Biochemist: This site on the VirK protein from Aquicella mixes aromatic rings, small hydroxyl groups and arginines across a set of strands and their loops. How does a helical minibinder cover the greasy parts while satisfying the polar groups between them?

The target sequence is MKIHSIGLKAAALVTGFISPVCMASQALTSYDQLLQALHQGDDVKAIVYFDKCVLKPLPGIKMLKAESDTGGTSTRINFSIFSHYKVKTDAGQERYVIATSNTILTEHAALGLVHAYGRLRVYEDNSAEFHAAYYDAKTYALKGGANYLCRISSGADDGAVVLKE

The 76-residue starting binder is SEEEIKEAILEILEMMYFLVNIAQNMLEQMLQQAQNGGDDDDGDDEDGMSPEEIEELINALDYIEDALMELMAALQ

Predicted complex (target, then binder):
Amino acid sequence: MKIHSIGLKAAALVTGFISPVCMASQALTSYDQLLQALHQGDDVKAIVYFDKCVLKPLPGIKMLKAESDTGGTSTRINFSIFSHYKVKTDAGQERYVIATSNTILTEHAALGLVHAYGRLRVYEDNSAEFHAAYYDAKTYALKGGANYLCRISSGADDGAVVLKE
Amino acid sequence: SEEEIKEAILEILEMMYFLVNIAQNMLEQMLQQAQNGGDDDDGDDEDGMSPEEIEELINALDYIEDALMELMAALQ
């Protein structure tokens, strides 16, 4: 029974215990990891959990109970088209951002048929902004929307933006 | 009346806000294309906007977006 002496071989089992995580699905936990994955040509999706963000209502817009009545507390957006560029803050500082956006024509539970615009911006400090705006399908009147101030999840229950390859 | 004029102005501002969001999306797509395929020699590749020019327009549209929101809020 030479097998019972595998105290060192138990370390190999620990290694095997970890191996599936890297191949099946990989969470990205930072701006740097996101940028690296996108530059490597990886498909990345984001799930944004709005209840873990700070909501900034669009001022002067009648906000229906849409966030609570939209059929969910989260949204999904893909980095199928993305850009990486510098923006200026109000203080004149330049920061890099990774951005993606999408517009779709869809039926909103509270607002009816709308053009739904979503924009995710991920910053170097692992903060993120999600901008939602809903426009009437025929008149383009702004019917609703919000800005969400969020953070990238580190892999724990500590952030609203979950990035997955 | 003044209220009818304010409502008409608000409708115009809302349409402008939509167009800004669309333009931001279009410029972000153009920037990606310029960054991914734009490593040709400088001599022939200046038919379109440079990445720096696109970046400047995106920043300008971000400023305009904020200004439109402030104007819409002031007219409420």

Structural biologist: It lays two helices over the site. The first runs from the target's A141 and L142, past Y135 and S101, to the stretch from I81 to Y85. The second reaches K86, R121, R119 and the loop around P59. All structures and binding changes here are computed, not measured.

Biochemist: Take Q to T at binder position 35 with M to W at 69. Is that mutant an improvement or a regression?

Structural biologist: A predicted regression. Q35, in the first helix, hydrogen-bonds to the backbone of the target's H84, while the shorter threonine finds no lasting partner. In the second helix, tryptophan keeps methionine's contact with the target's L58 but trades P59 for I61. The binder's Q76 also leaves G60. Either replacement could be responsible, and the starting design remains the parent sequence.

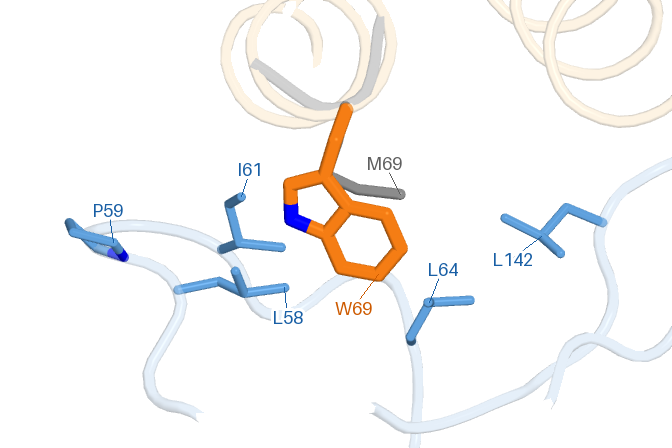
M to W at binder position 69 near the target's L58, P59 and I61, with the old side chain gray, the new one orange and target residues blue. Throughout, dashed lines are the polar contacts of just the one model drawn; only those that persist from model to model count as bonds in the text.

Biochemist: Does E to K at position 14, with E to L at 65, cost us any binding?

Structural biologist: Yes, some is lost in the prediction. Lysine still lies against the target's A141 and L142, with a backbone-to-backbone hydrogen bond to L142. Leucine, however, cannot replace E65's salt bridge to the target's R119 or its hydrogen bond to H131. The binder also shifts, and its Q29 and Q32 leave I81. The lost charge pair is a plausible cause, though not an isolated one.

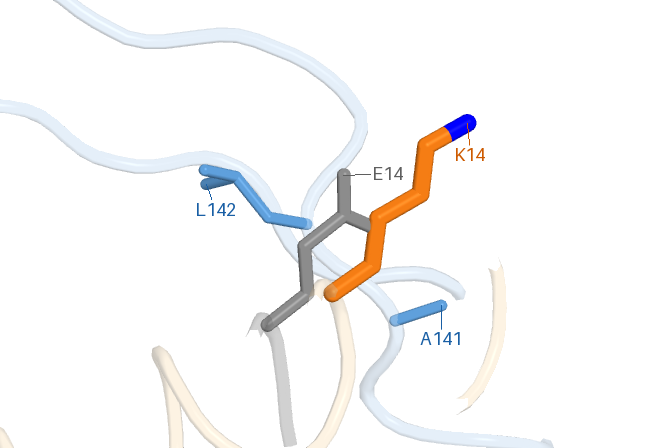
E to K at binder position 14, beside the target's A141 and L142.

Biochemist: Where does L to Q at position 31, with E to M at 65, stand relative to the parent sequence?

Structural biologist: Far behind, as modelled, with no reliable placement on the target. In the parent sequence, L31 rests against the target's S83 and Y85, and E65 pairs with R119. The mutant makes a nonpolar contact polar and removes a charge, but I cannot apportion the damage.

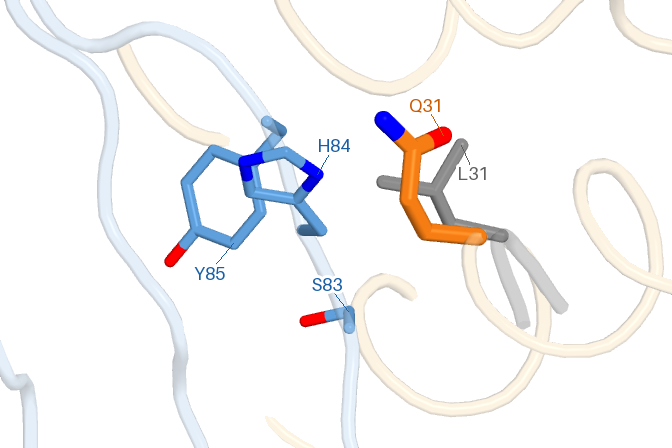
L to Q at binder position 31, with the target's S83, H84 and Y85.

Biochemist: Does E to I at position 28 favour binding or disfavour it?

Structural biologist: The prediction favours it. Glutamate, in the first helix, touches the target's S83, hydrogen-bonds to Y85 and forms a salt bridge with R121. Isoleucine instead settles against I81, F82 and T100, and both it and the binder's Q32 gain backbone hydrogen bonds to S83. Covering that largely nonpolar patch appears to be worth more than the salt bridge. This mutant becomes the parent sequence.

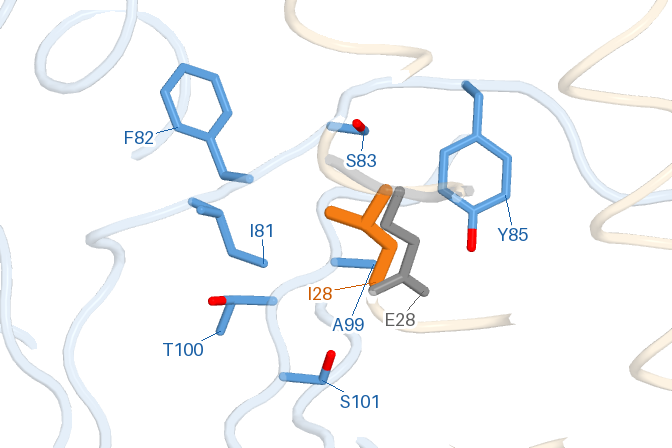
E to I at binder position 28, among the target's I81, F82, S83, Y85 and T100.

Biochemist: Suppose I'm deciding whether to order L to R at position 31. Does it bind better or worse?

Structural biologist: Much worse, by prediction. Arginine keeps leucine's contacts with the target's S83 and Y85 and adds a hydrogen bond to the H84 backbone. But the binder's Q35 loses its own bond to that backbone, and E14 loses contact with A141. The new bond may merely displace an old one while bringing a charge into a spot suited to leucine.

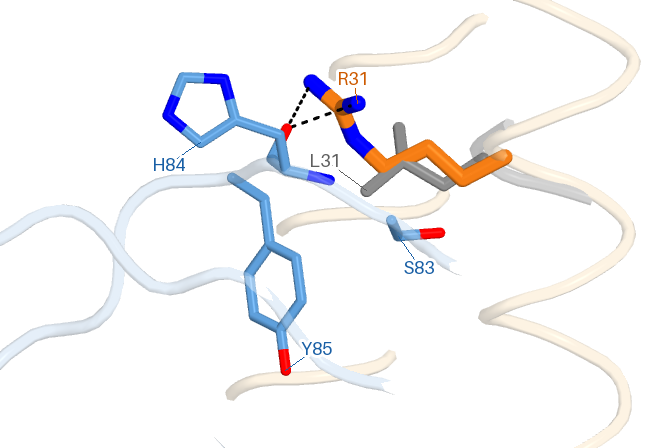
L to R at binder position 31, beside the target's S83, H84 and Y85.

Biochemist: And is L to I at position 31 an improvement or a regression?

Structural biologist: A large computed regression. Isoleucine touches the same target residues, S83 and Y85, and the binder's N59 gains contact with V87. Yet I28 and Q32 lose their backbone hydrogen bonds to S83. Branching next to the backbone may alter how the helix sits, which suggests that shape matters here as well as hydrophobicity.

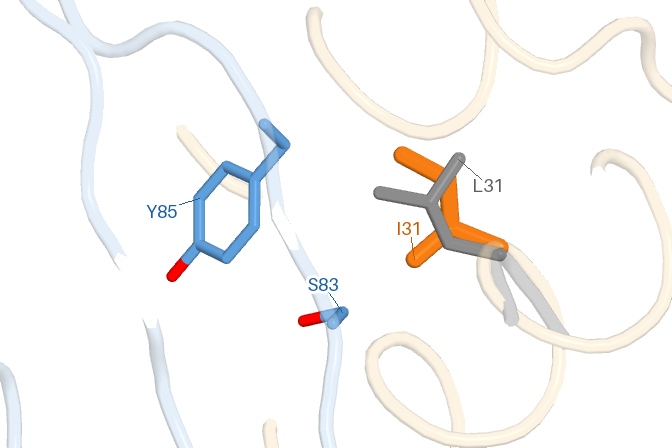
L to I at binder position 31, with the target's S83 and Y85.

Biochemist: Is there a cost to I to M at position 28 together with N to V at 59?

Structural biologist: Yes, a heavy predicted cost. Methionine covers isoleucine's patch and extends to the target's A99. In the second helix, valine touches Y85 but cannot make asparagine's hydrogen bonds to the backbone of K86 and K88. The binder's L31 also loses Y85, and Q32 its bond to S83. I suspect the missing polar bonds, although methionine could contribute.

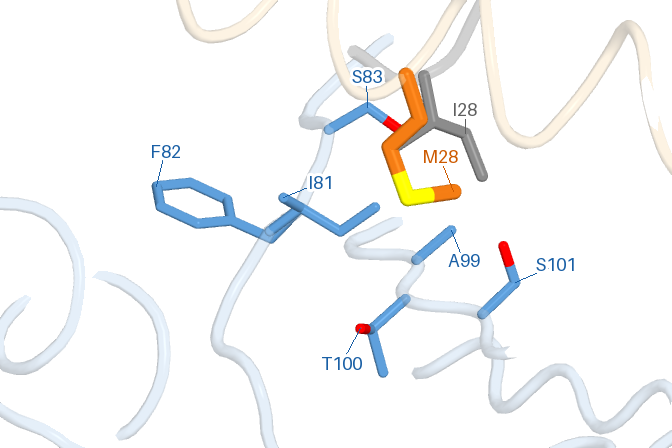
I to M at binder position 28, among the target's I81, F82, S83, A99 and T100.

Biochemist: Where does N to W at position 21 leave us?

Structural biologist: Far behind the parent sequence in the prediction, which yields no trustworthy complex. N21, midway along the first helix, sits against the target's Y117 and hydrogen-bonds to Y135. Tryptophan is probably too bulky for that space and unable to reproduce the small amide's bond.

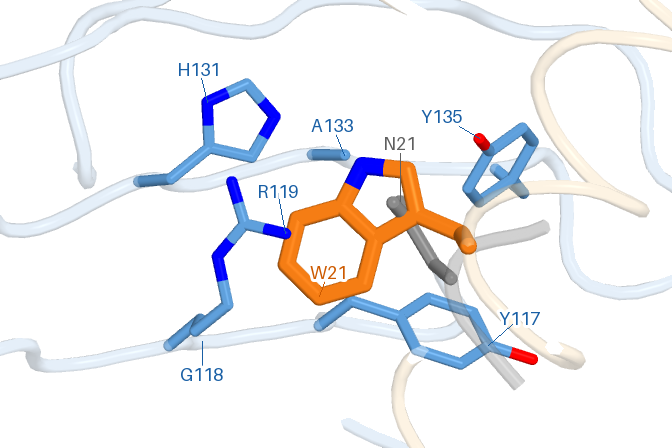
N to W at binder position 21, near the target's Y117, R119, H131 and Y135.

Biochemist: Is binding favoured or disfavoured by I to Q at position 22 with M to E at 30?

Structural biologist: Favoured, according to the model. Isoleucine only touches the target's T103, whereas glutamine both touches it and hydrogen-bonds to it, a natural match for a hydroxyl. Neither residue at 30 holds a steady target contact. Elsewhere, the binder's M69 gains G60, M72 gains L142 and Q76 bonds to the G60 backbone, while Y17 loses H131. The T103 bond may explain the gain, but the replacements come as a pair. Both enter the parent sequence.

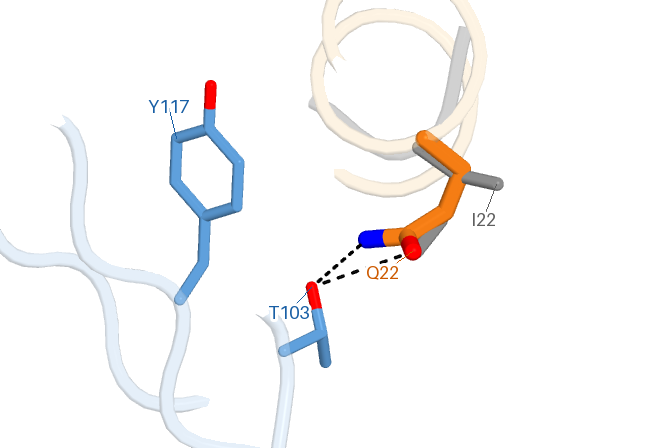
I to Q at binder position 22, beside the target's T103 and Y117.

Biochemist: If I order L to M at position 31 with Q to R at 32, should I expect better or worse binding?

Structural biologist: Expect worse. Methionine preserves the contacts with the target's S83 and Y85. Arginine still touches F82 but lacks glutamine's hydrogen bonds to the F82 backbone and to S83, and the binder's M72 leaves L142. Those bonds may matter, though methionine could also fit less well than leucine.

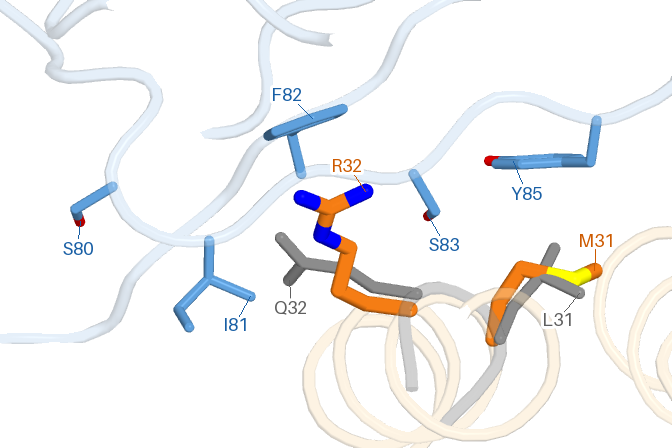
Q to R at binder position 32 and L to M at 31, along the target's I81, F82, S83 and Y85.

Biochemist: Improvement or regression for E to F at position 14 with Q to V at 32?

Structural biologist: A large predicted regression, without a dependable binding arrangement. In the parent sequence, E14 and Q32 hydrogen-bond to the target's backbone at L142 and F82, toward opposite ends of the first helix. Neither new side chain can do that, so the helix may lose its hold at both places.

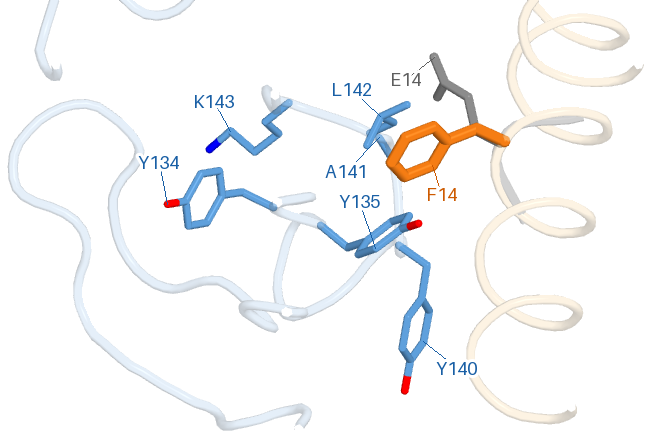
E to F at binder position 14, laid onto the parent sequence's pose near the target's Y140, A141 and L142.

Biochemist: Does F to I at position 18 cost anything?

Structural biologist: Yes, a great deal in the model, which cannot place this mutant with confidence. F18, in the first helix, nestles among the target's H115, Y135 and Y140. Isoleucine is also hydrophobic, but presumably lacks the reach and flat face to fill that aromatic cluster.

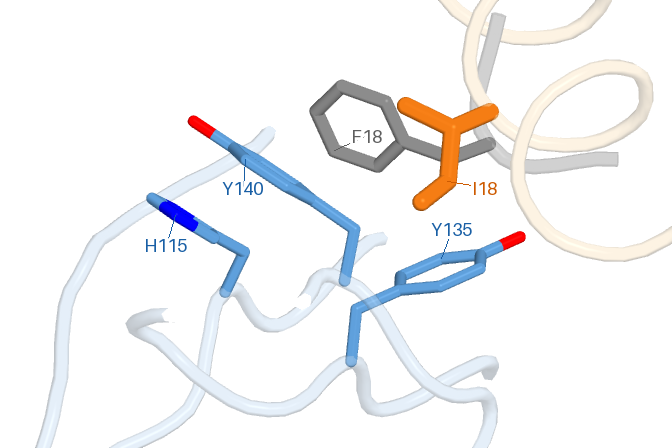
F to I at binder position 18, laid onto the parent sequence's pose among the target's H115, Y135 and Y140.

Biochemist: Where does Q to H at position 29, with Q to E at 76, stand?

Structural biologist: Behind the parent sequence, by prediction. Histidine keeps glutamine's contact with the target's I81. At the binder's tip, glutamate still touches G60 but loses the hydrogen bond to its backbone, perhaps because a carboxylate has no hydrogen to donate. The binder's Y17 and N25 gain contacts while I28, M69 and M72 lose some, so the cause is hard to localise.

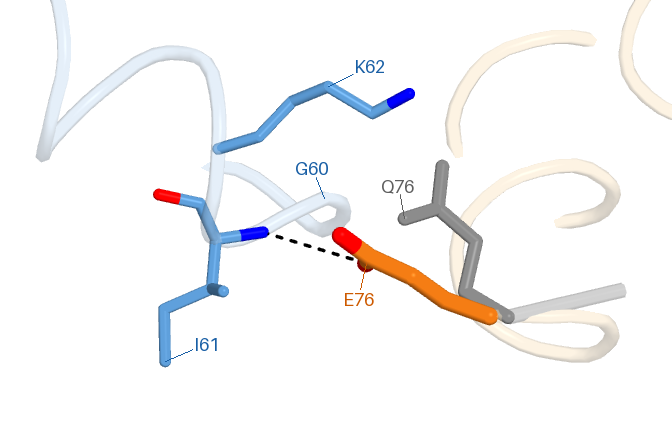
Q to E at binder position 76, beside the target's G60, I61 and K62.

Biochemist: Does E to K at position 65, with Q to D at 76, favour binding or disfavour it?

Structural biologist: It is predicted to disfavour it strongly, and no credible complex emerges. Lysine puts a positive charge where glutamate pairs with the target's R119, and aspartate removes the amide at the G60 backbone. Repulsion is a reasonable guess, but every replacement at 65 so far comes with another change.

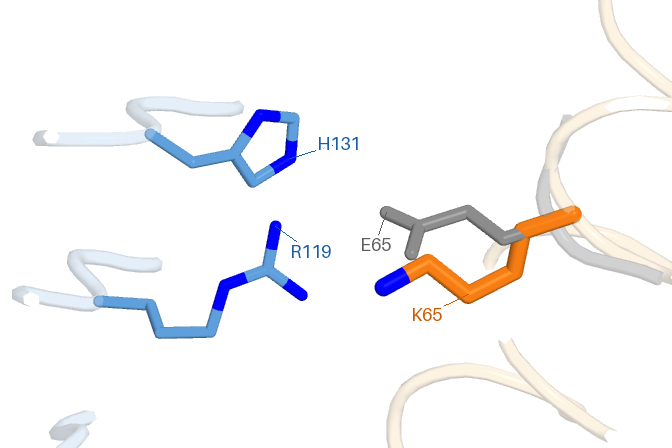
E to K at binder position 65, with the target's R119 and H131.

Biochemist: Would an order of E to M at position 14 with Q to H at 22 get me better or worse binding?

Structural biologist: Much worse, as computed. Methionine stays against the target's A141 and L142 but loses the bond to the L142 backbone. Histidine gives up glutamine's hold on T103 altogether. Despite some new contacts with A141 and H131, the binder's F18 loses H115 and I28 loses I81. Both replacements remove hydrogen bonds, so either may loosen the helix.

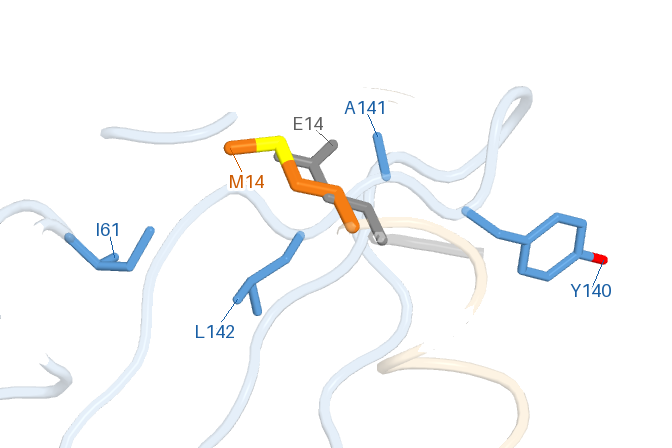
E to M at binder position 14, near the target's Y140, A141 and L142.

Biochemist: Is N to T at position 25, with M to E at 69, an improvement or a regression?

Structural biologist: A predicted improvement. Threonine keeps asparagine's hydrogen bond to the target's S101. Methionine lies against L58, P59 and G60, whereas glutamate only grazes that loop. The binder's Y17 and M72 now reach I61, though Q22 loses some contact with T103 and E65 its bond to H131. The loop may settle differently, but the contacts do not clearly explain the gain or say which replacement provides it. Both are kept.

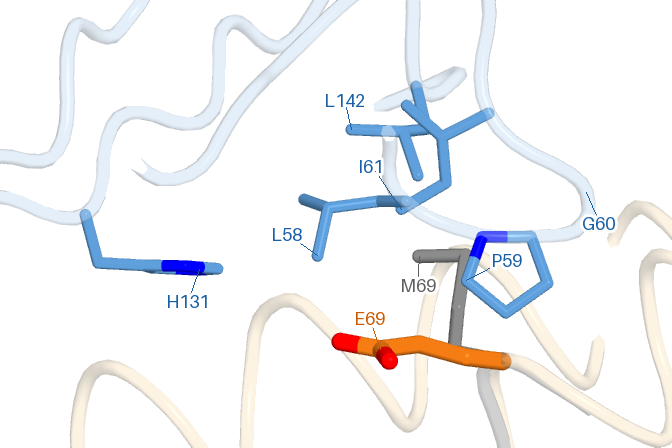
M to E at binder position 69, near the target's L58, P59, G60, I61 and H131.

Biochemist: Which design comes out best overall?

Structural biologist: That last mutant, which carries Q22, T25, I28, E30 and E69. Its modelled interface is confident, and it is predicted to bind far better than the starting design.

Its sequence is SEEEIKEAILEILEMMYFLVNQAQTMLIQELQQAQNGGDDDDGDDEDGMSPEEIEELINALDYIEDALEELMAALQ

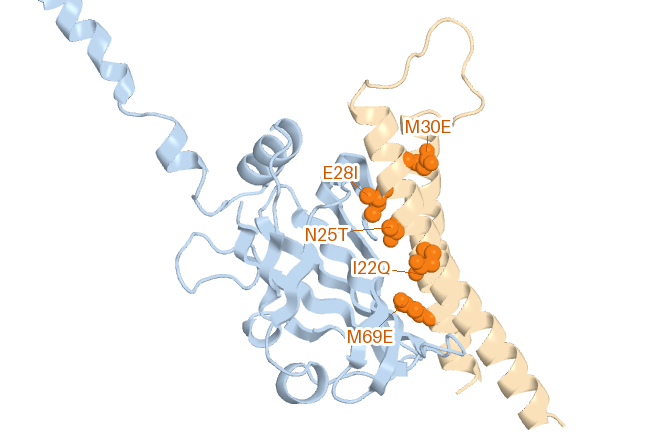
The whole final complex, with the target pale blue, the binder pale orange and side chains that differ from the start as orange spheres.

Biochemist: So what does this target want from a binder?

Structural biologist: The predictions favour a first helix with closely fitted side chains: phenylalanine at 18 among the target's aromatic rings, a small amide at 21 by Y117 and Y135, isoleucine at 28 against I81 and F82, and leucine at 31 against S83 and Y85. Single replacements support each of these.

Paired replacements suggest, less firmly, keeping polar side chains around them. The binder's E14, Q32, Q35, N59 and Q76 hydrogen-bond to the target's backbone, Q22 and T25 meet T103 and S101, and E65 pairs with R119. The predictions argue against bulk at 21, losing the ring at 18, arginine or isoleucine at 31, and trading those polar bonds for nonpolar contact alone.